Side-chain replacements in an antibody Fv modelled against an MHC class I heavy chain from Roseobacteraceae

The surface covered by the binder is made of several short strands and their adjoining loops, and it extends to the C-terminus. Exposed hydrophobic side chains lie there among acidic residues and an arginine. The target is annotated as an MHC class I heavy chain from Roseobacteraceae, and the sequence used may be a single domain of it. All structures and binding outcomes described here come from prediction rather than from experiment.

Target sequence: MSAEWINIQIMECEDVVGRAVTVFRQSDGTHQRYVLGNGRKVEANADGTFVIPESATELRVMGI

Starting Fv: VH: EVQLLESGGGLVQPGGSLRLSCAASGFTFSKYGMSWVRQAPGKGLELVSDIRLRLLNYATYYSDSVKDRFTISRDDSKNTLYLQMNSLRAEDTAVYYCTVIKGWYFDYWGQGTLVTVSS VL: DIQLTQSPSSLSASVGDRVTITCRASQSGSGSNRNPVHWYQQKPGKAPKLLIYRVSNLQSGVPSRFSGSGSGTDFTLTISSLQPEDFATYYCQHNQGNKFTFGGGTKVEIK

This is the structural model for those sequences.
């Protein structure tokens, strides 16, 4: 039985040029992670920003 | 309609303390990062501090000029942003603006509250 | 730290003139950042207001005589036909990491 990751938060972000990017915070019951819609990894910075490590793309949560 | 109303400014002696407040309305306060930007008389704009929303653990930033003397905070239940200013110096004299952060820029600004630090 | 330098620091112009203000970042090619600038207008005795975001996007309610352009380290704000209400100080701003940095401002005065 593989761990099931459940979306516990959906964050609408933008990169610096205004490209919309959705970031999902997920939990498997014990751990949390951040991913894109296609499952690619997102890193959370201590300052509340995110980065896509693969491209070094900086993301920020845009308010609604 | 978005409104930001700063208060708590005034005349204070060097070494003194003040607490600024910014009452927000017309938007969902808890969903936005907030900041204080100041402007000394006849000078340009300087970021003082900012604070993220709850889902980002209220992460904060302080400019080097105010670090360890100023504390930014927010109370989402009261839609209010605060700036506690301790050990005030003459160079802290400025109009202090409350702002709403839209990711990379400042979307809305209050009208400011004047802080004068002078003996 | 990347500094923003605005030029000129002040200018005098007549109603109807075309006005160009520049904002230059001290470093070029900031990788994926691209360093887009945002522009603010501050009229005397008033708070700043957002004018243009991400180089060239006009904020709602901003007249079409305002335009922005640029890339890399060099950005411009243009007012195609200056109006009496446009006499103000203009600031550019960008981001470096989590830091918000303002230019020094350009004061536009009546000739």
């Amino acid at each position: 039985m593989s761990a099931e990751w459940i979306n516990i938060q959906i964050m609408e972000c933008e990169d610096v040029v205004g490209r919309a990017v959705t970031v999902f915070r997920q939990s498997d019951g014990t751990h949390q992670r951040y991913v894109l819609g296609n499952g690619r990894k997102v890193e959370a910075n201590a300052d509340g920003t995110f980065v896509i490590p693969e491209s070094a793309t900086e993301l920020r949560v845009m308010g609604i | 309609e978005v409104q930001l109303l700063e208060s708590g400014g005034g005349l204070v002696q060097p070494g003194g303390s003040l607490r600024l407040s910014c009452a927000a309305s017309g938007f969902t306060f808890s969903k936005y990062g907030m900041s204080w930007v100041r402007q000394a008389p006849g000078k340009g704009l300087e970021l003082v501090s900012d604070i993220r929303l709850r889902l980002l653990n209220y992460a904060t930033y302080y400019s080097d000029s105010v670090k360890d003397r100023f504390t930014i905070s927010r109370d989402d239940s009261k839609n209010t942003l605060y700036l506690q200013m301790n050990s005030l110096r003459a160079e802290d004299t400025a109009v202090y603006y409350c702002t709403v952060i839209k990711g990379w820029y400042f979307d809305y600004w209050g009208q400011g509250t004047l802080v004068t630090v002078s003996s | 730290d990347i500094q923003l330098t605005q030029s000129p620091s002040s200018l005098s112009a007549s109603v109807g003139d075309r006005v160009t203000i520049t904002c230059r970042a001290s470093q070029s090619g900031s990788g994926s950042n691209r360093n887009p600038v945002h522009w603010y207008q501050q009229k005397p005795g008033k708070a700043p207001k957002l004018l243009i975001y991400r180089v060239s996007n006009l904020q709602s309610g901003v007249p079409s005589r305002f335009s922005g352009s640029g890339s890399g380290t060099d950005f411009t704000l243009t007012i195609s036909s200056l109006q009496p209400e446009d006499f103000a100080t203009y600031y550019c701003q960008h981001n470096q990491g989590n830091k918000f940095t303002f230019g020094g401002g350009t004061k536009v005065e009546i000739k």

Binder residues carry H: for the antibody's heavy chain or L: for its light chain, and residues without a prefix belong to the target. Numbering is sequential along each chain and follows no antibody scheme. Each mutant is made from, and compared with, the best design so far, called the parent.

H:Leu56Arg replaces a CDR-H2 leucine that rests against Gly48, Phe50 and Val61. The mutant scores below the parent and yields no reliable bound structure. A long, charged side chain is probably a poor match for this nonpolar patch.

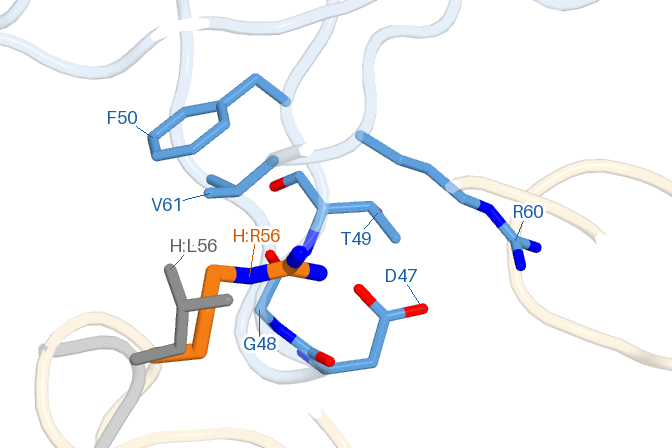
H:Leu56Arg laid onto the parent's pose near Gly48, Phe50 and Val61, with the old side chain in gray, the new one in orange and target residues in blue. Only one of the repeated predictions is pictured each time, with dashes for its possible hydrogen bonds; the description keeps to bonds found in a majority of the models.

H:Leu56Arg + L:Phe100Ala pairs the same replacement with the truncation of a CDR-L3 phenylalanine that only grazes Arg60. Predicted binding is reduced, and the placement of the Fv is again uncertain. The arginine is unfavorable by itself, so little can be learned about the alanine.

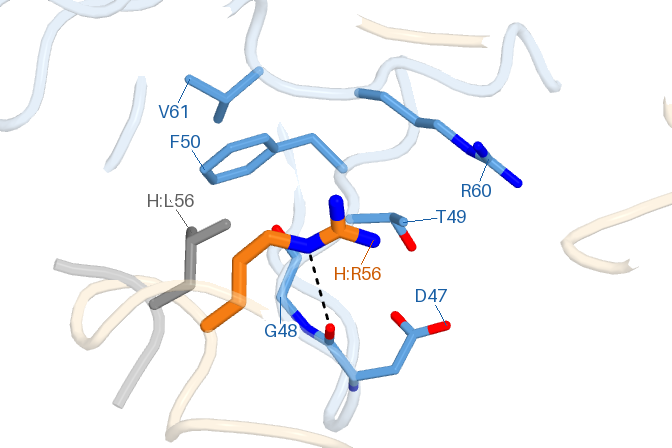
H:Leu56Arg shown with Gly48, Phe50 and Val61.

H:Lys102Leu + H:Trp104Tyr alters CDR-H3. The lysine lies against Met62, while the tryptophan hydrogen-bonds to the Asp15 backbone and contacts Asp15, Val16, Glu58, Leu59 and Arg60. This mutant is inferior by the score, with no dependable model of the complex. Tyrosine may be too small to bridge both stretches of the target as the indole does, although the leucine could also be responsible.

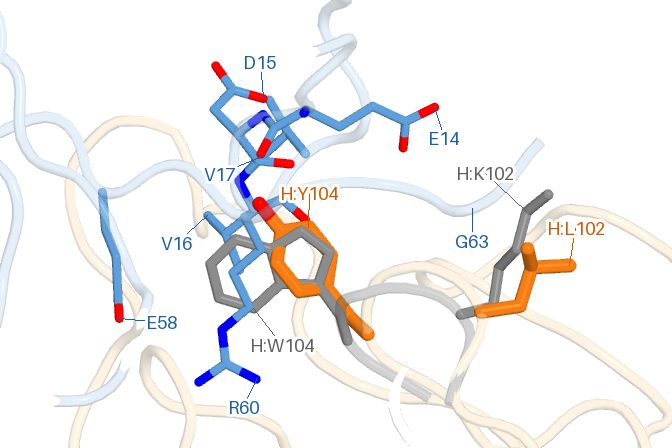
H:Lys102Leu + H:Trp104Tyr laid onto the parent's pose near Asp15, Val16, Glu58 and Arg60.

L:Asn98Tyr removes a CDR-L3 amide that sits against Asp47 and hydrogen-bonds to it. The mutant is expected to be a weaker binder, and the prediction settles on no clear pose. A bulky ring may not fit where the small polar side chain meets this loop.

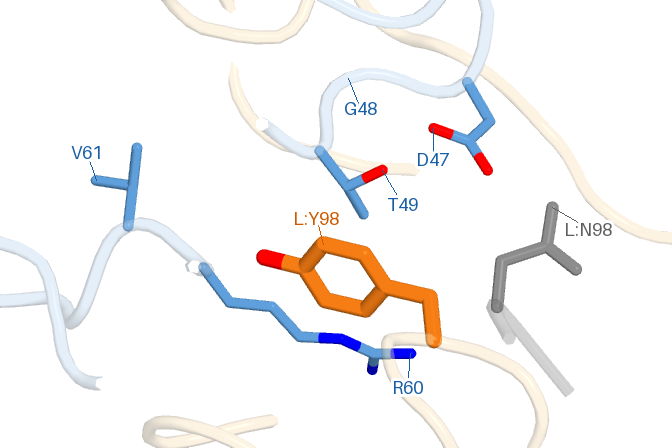
L:Asn98Tyr laid onto the parent's pose near Asp47 and Thr49.

H:Tyr32Ser shortens a CDR-H1 residue whose ring lies on Gly63. It scores below the parent, and its binding mode is unresolved. In this parent, the ring may help to hold the Fv against the target's C-terminal end.

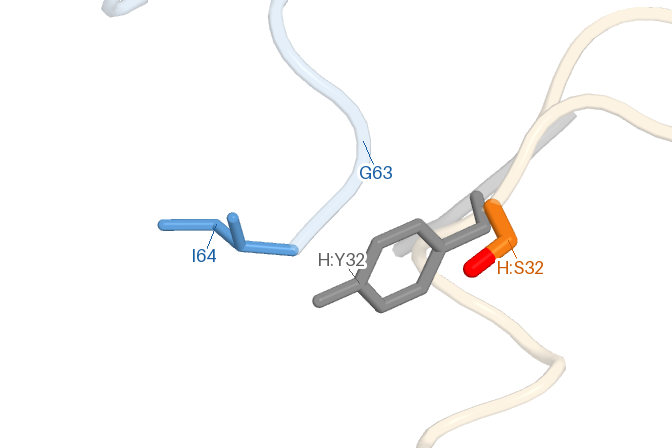
H:Tyr32Ser shown with Gly63 and Ile64.

H:Arg52Lys changes a CDR-H2 arginine that stands close to the like charge of Arg60. Predicted binding is greatly improved, and the mutant becomes the parent. The lysine contacts Asp47 and hydrogen-bonds to its backbone, while L:Asn98 gives up its own hydrogen bond to that residue. Because the positive charge is retained, the gain probably reflects shape: a slim amine can reach the loop backbone without crowding Arg60 as a broad guanidinium group might.

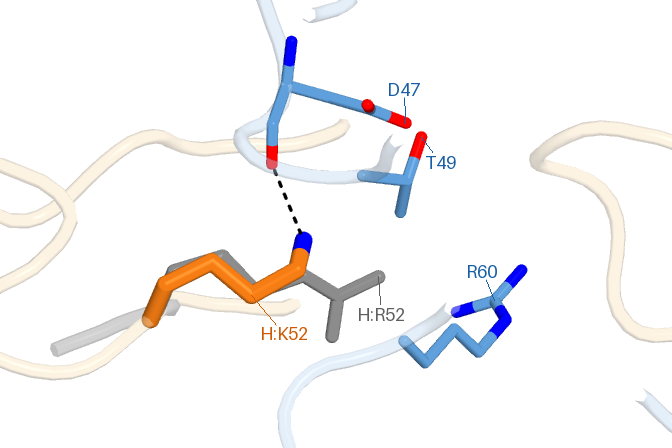
H:Arg52Lys shown with Asp47, Thr49 and Arg60.

H:Leu56Val + L:Gln96Arg changes the leucine, now resting on Phe50 and Val61, and a CDR-L3 glutamine with no persistent target contact. The pair is superior by the score and is carried forward. The valine covers Gly48 as well as Phe50 and Val61, whereas the arginine merely brushes Glu58. H:Lys31 gains contact and a backbone hydrogen bond with Gly63, and H:Lys52 packs less against Asp47 and comes near the charge of Arg60. Backbone hydrogen bonds from H:Leu55 to Arg25 and from L:Gly97 to Arg60 disappear. A compact hydrophobic residue may seat CDR-H2 better, and the arginine may be attracted to the acidic surface, but their contributions cannot be separated.

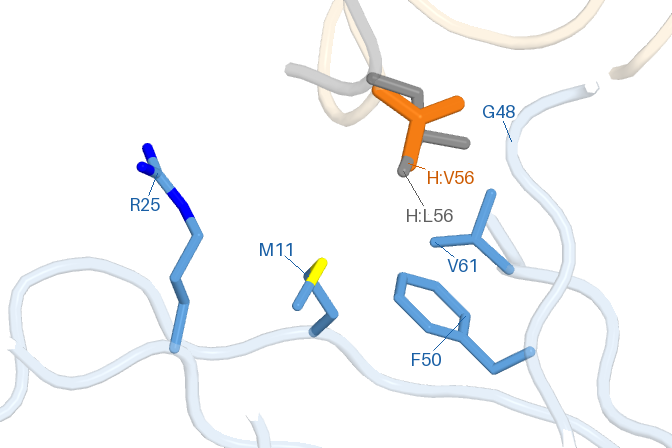
H:Leu56Val shown with Gly48, Phe50 and Val61.

H:Leu55Tyr + H:Gly103Ile enlarges two residues. The leucine contacts Met11 and hydrogen-bonds to Gln9 through its backbone, and the glycine makes a backbone hydrogen bond to Arg60. The mutant scores far below the parent. The tyrosine lies on Val61 instead, and the isoleucine keeps the Arg60 bond while contacting Glu14, Arg60 and Met62. Hydrogen bonds appear from H:Trp104 to Glu14 and from L:Gly97 to Arg60, but H:Lys31 leaves Gly63 and H:Lys52 loses its bond to Asp47. The added bulk appears to push the Fv away from more useful contacts.

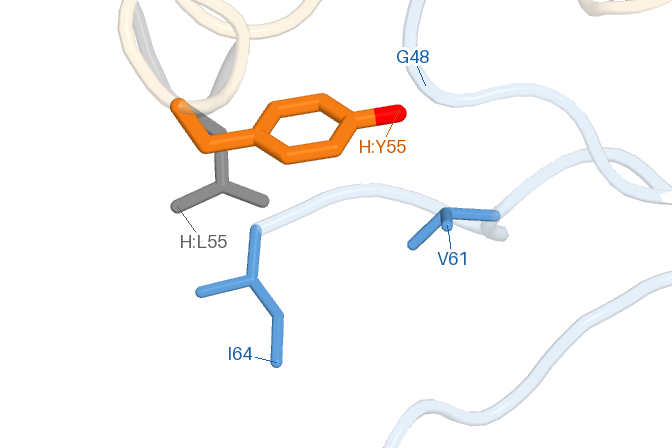
H:Leu55Tyr with the parent laid onto the mutant's pose, near Gly48, Val61 and Ile64.

H:Val56Asn puts an amide of similar size in place of the valine on Gly48, Phe50 and Val61. Predicted binding is sharply reduced. The asparagine hydrogen-bonds to the Gly48 backbone and still touches Val61, but no longer covers Phe50. The new bond evidently does not make up for the lost hydrophobic contact.

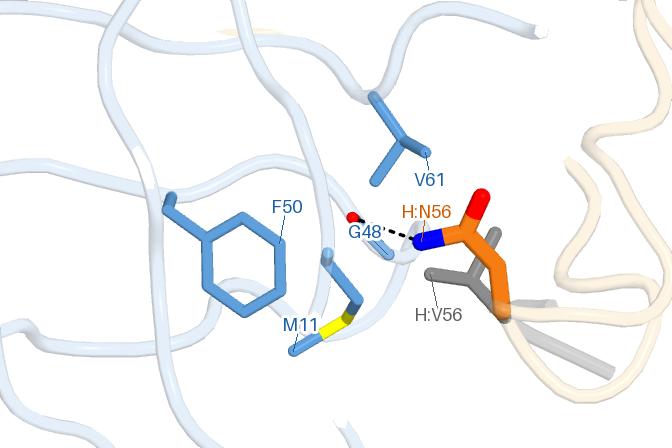
H:Val56Asn shown with Gly48, Phe50 and Val61.

H:Val56Asn + L:Asn98Tyr combines that change with replacement of the CDR-L3 asparagine, which in this parent contacts and hydrogen-bonds to Thr49. The mutant is far inferior by the score, and no trustworthy pose emerges. Each replacement has been unfavorable alone, and nothing suggests that either compensates for the other.

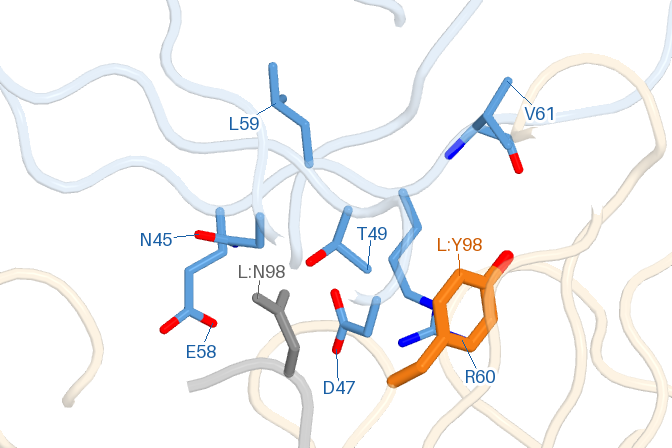
L:Asn98Tyr laid onto the parent's pose near Asp47, Thr49 and Arg60.

H:Asp50Glu + H:Val56Pro lengthens an aspartate that forms a salt bridge with Arg60 and replaces the valine on Gly48, Phe50 and Val61. It is expected to bind more weakly than the parent. The glutamate preserves the salt bridge. The proline moves over to Met11 and takes up the backbone hydrogen bond to Gln9 previously made by H:Leu55. This suggests a shifted loop that leaves Phe50 uncovered, though a cost from the longer acid is not excluded.

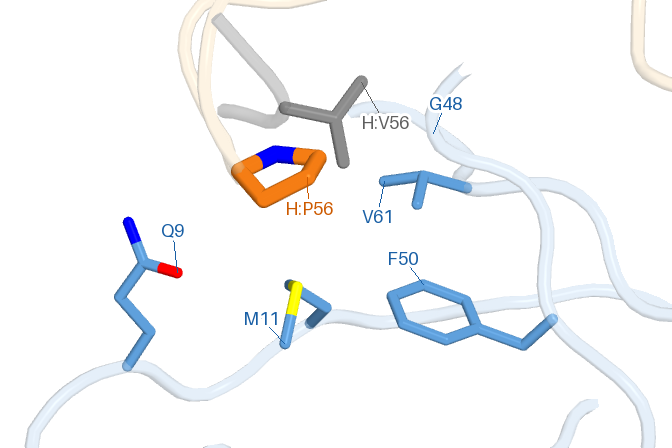
H:Val56Pro shown with Gln9, Met11, Phe50 and Val61.

H:Tyr32Ser + H:Ile101Val shortens the tyrosine, which has no lasting target contact in this parent, and a CDR-H3 isoleucine that just reaches Arg60. The mutant scores above the parent and takes its place. The serine likewise stays clear of the target, while the valine now packs against Arg60. H:Lys52 also settles against Arg60 and L:Asn95 hydrogen-bonds to Glu58, whereas H:Val56 leaves Gly48 and L:Phe100 leaves Arg60. A closer fit around the arginine is a plausible cause, although neither replacement is tested alone in this parent. The tyrosine may have become dispensable once it no longer touched Gly63.

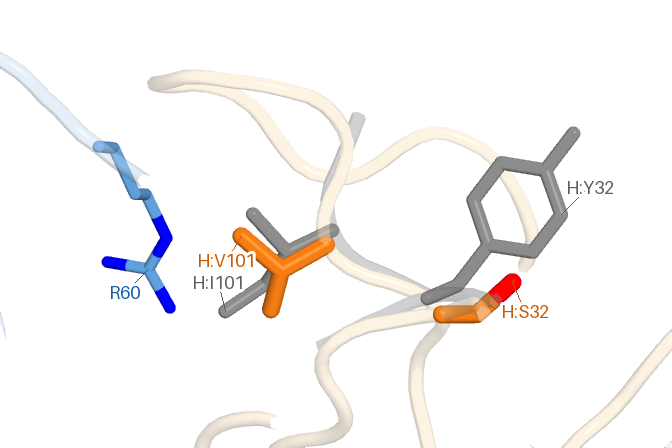
H:Tyr32Ser + H:Ile101Val shown with Arg60.

H:Leu53Phe + H:Leu55Met replaces two CDR-H2 leucines. The first skims Val61, Met62 and Gly63, and the second contacts Gln9, Met11 and Val61, with a backbone hydrogen bond to Gln9. Predicted binding is reduced. The phenylalanine rests on Val61 and Gly63, and the methionine keeps the hydrogen bond and the contacts with Met11 and Val61. At Arg60, the H:Asp50 salt bridge and H:Lys52 packing give way to contacts from L:Gly97 and L:Phe100. H:Val56 also comes off Phe50, so the larger residues may lift the loop from its hydrophobic patch.

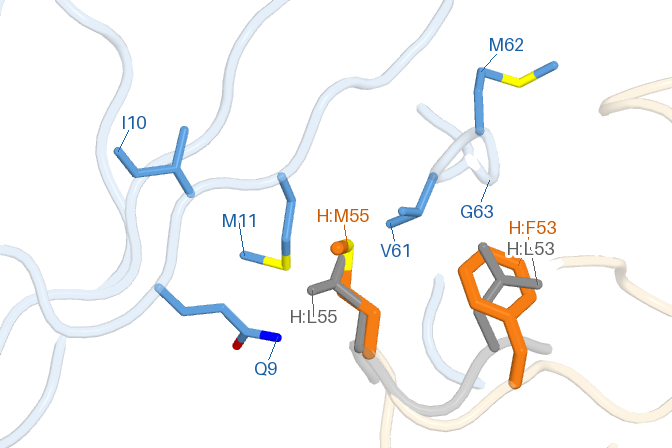
H:Leu53Phe + H:Leu55Met shown with Gln9, Met11, Val61 and Gly63.

L:Asn95Thr replaces the CDR-L3 asparagine that hydrogen-bonds to Glu58. Predicted binding is essentially unchanged, and the parent is retained. The threonine makes only glancing contact with Val16 and Arg60. Arg60 loses the H:Asp50 salt bridge and its packing with H:Lys52 and H:Val101, but gains L:Phe100 and a backbone hydrogen bond from L:Gly97, while H:Val56 regains Gly48. These exchanges seem to balance, implying that neither the Glu58 bond nor the salt bridge is indispensable.

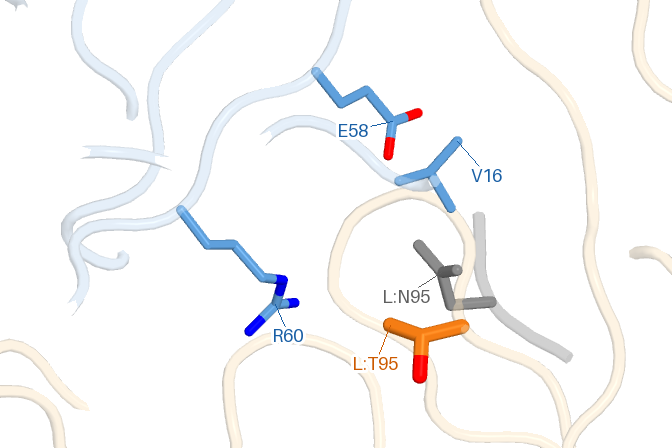
L:Asn95Thr shown with Val16, Glu58 and Arg60.

H:Ala59Ile + L:Gly97Thr adds branched side chains at an alanine lying against Asp47 and a glycine whose backbone hydrogen-bonds to Glu58. The mutant is expected to be a much weaker binder. The isoleucine contacts Asp47 and Gly48, and the threonine keeps the backbone bond. L:Phe100 meets Arg60, but H:Asp50 and H:Lys52 lose their interactions with it, and H:Val56 leaves Phe50. The isoleucine may wedge CDR-H2 away from the target, or the threonine may strain a turn that favors glycine.

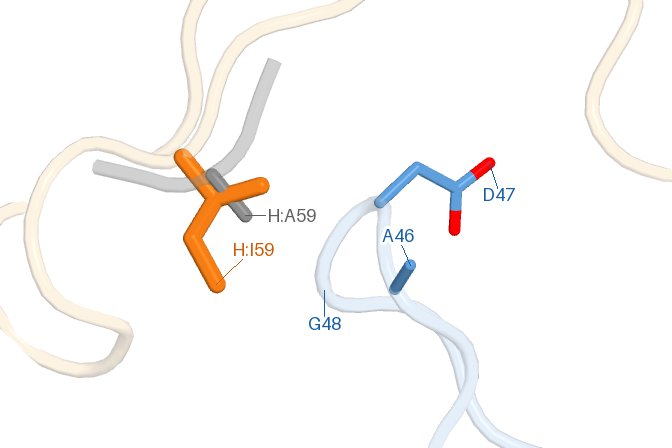
H:Ala59Ile shown with Ala46, Asp47 and Gly48.

L:Asn35Leu replaces a CDR-L1 asparagine that contacts Val16 and hydrogen-bonds to Glu58. It is inferior by the score. The leucine finds no stable contact, and the only gain elsewhere is H:Lys31 touching Ile64. With a carboxylate beside Val16, this spot seems better suited to a small hydrogen-bond donor than to a purely hydrophobic side chain.

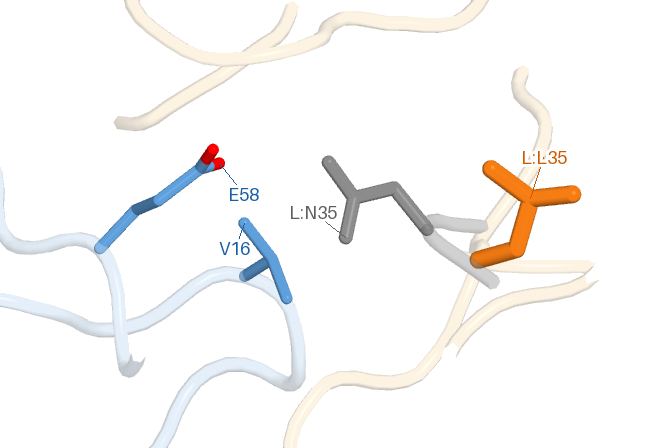
L:Asn35Leu shown with Val16 and Glu58.

H:Asp50Ser + H:Ala59Val removes the acid paired with Arg60 and enlarges the alanine against Asp47. Predicted binding is greatly reduced, and the complex cannot be modelled with confidence. Losing the negative charge may leave H:Lys52 and Arg60 close together with nothing to offset their repulsion. The valine may also crowd the Asp47 loop, and the two effects cannot be told apart.

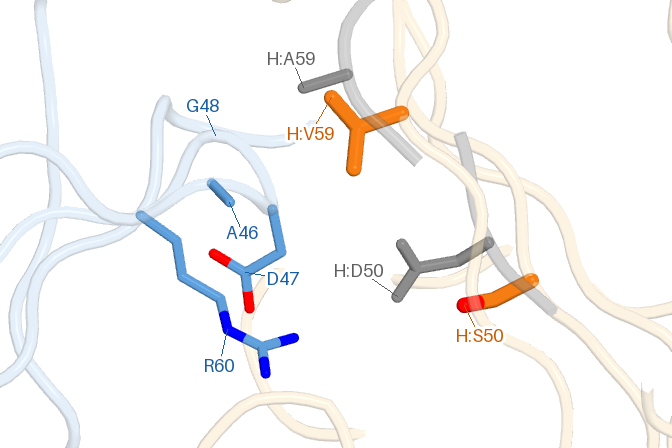
H:Asp50Ser + H:Ala59Val shown with Asp47, Gly48 and Arg60.

H:Val56Asn + L:Asn95Val replaces the valine on Phe50 and Val61 and the asparagine bonded to Glu58. The mutant scores far below the parent. H:Asn56 again bonds to the Gly48 backbone and touches Val61 while abandoning Phe50, and L:Val95 scarcely reaches Arg60. L:Phe100 gains contact with Arg60, but the H:Asp50 salt bridge, H:Lys52 packing on Arg60 and H:Lys31 packing on Gly63 are lost. H:Val56Asn alone is similarly costly in an earlier parent, which makes it the likelier cause.

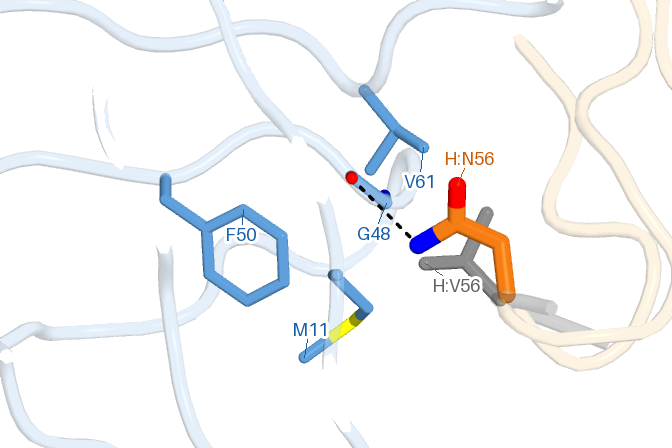
H:Val56Asn shown with Met11, Gly48, Phe50 and Val61.

The best design overall carries H:Tyr32Ser + H:Arg52Lys + H:Leu56Val + H:Ile101Val + L:Gln96Arg. It scores far above the starting Fv, and its interface is predicted with confidence.

Final Fv: VH: EVQLLESGGGLVQPGGSLRLSCAASGFTFSKSGMSWVRQAPGKGLELVSDIKLRLVNYATYYSDSVKDRFTISRDDSKNTLYLQMNSLRAEDTAVYYCTVVKGWYFDYWGQGTLVTVSS VL: DIQLTQSPSSLSASVGDRVTITCRASQSGSGSNRNPVHWYQQKPGKAPKLLIYRVSNLQSGVPSRFSGSGSGTDFTLTISSLQPEDFATYYCQHNRGNKFTFGGGTKVEIK

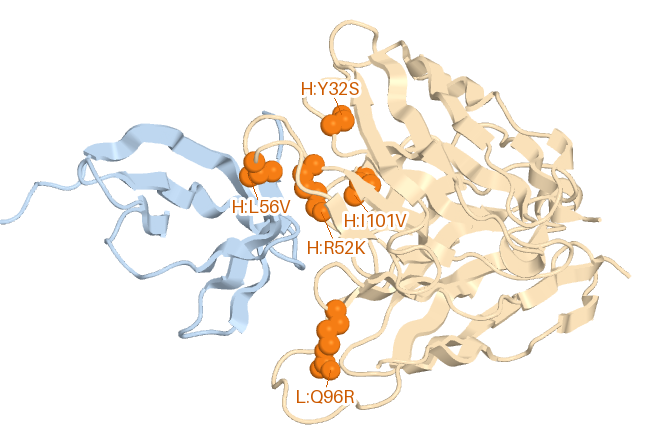
The whole final complex, with the target in pale blue, the binder in pale orange and the side chains that differ from the start as orange spheres.

For this target, the predictions favor a compact hydrophobic residue at H:56, such as valine, covering Phe50 and Val61, with H:Leu55 beside it on Gln9, Met11 and Val61. Around Arg60, they favor lysine over arginine at H:52, where it reaches the Asp47 backbone, and the best design places H:Asp50, H:Val101 and the backbone of H:Gly103 against that arginine. The large ring of H:Trp104 spans Asp15, Val16 and Glu58 to Arg60, although its replacement is tested only in a pair. On the light chain, a small polar donor at L:35 suits Glu58, and asparagine is preferred to tyrosine at L:98 near Asp47, while L:95 tolerates threonine. L:Arg54 pairs with Glu14 and bonds to the Val17 backbone in both the starting and final models, but is never varied.

The predictions most clearly disfavor a charged or polar residue at H:56 and leucine at L:35. On the weaker evidence of paired replacements, they also disfavor proline at H:56, removing the acid at H:50, and adding bulk at H:53, H:55, H:59, H:103 or L:97. Larger side chains often make new contacts on this surface, but the predictions favor smaller ones that keep CDR-H2 seated on Phe50 and leave room for Arg60.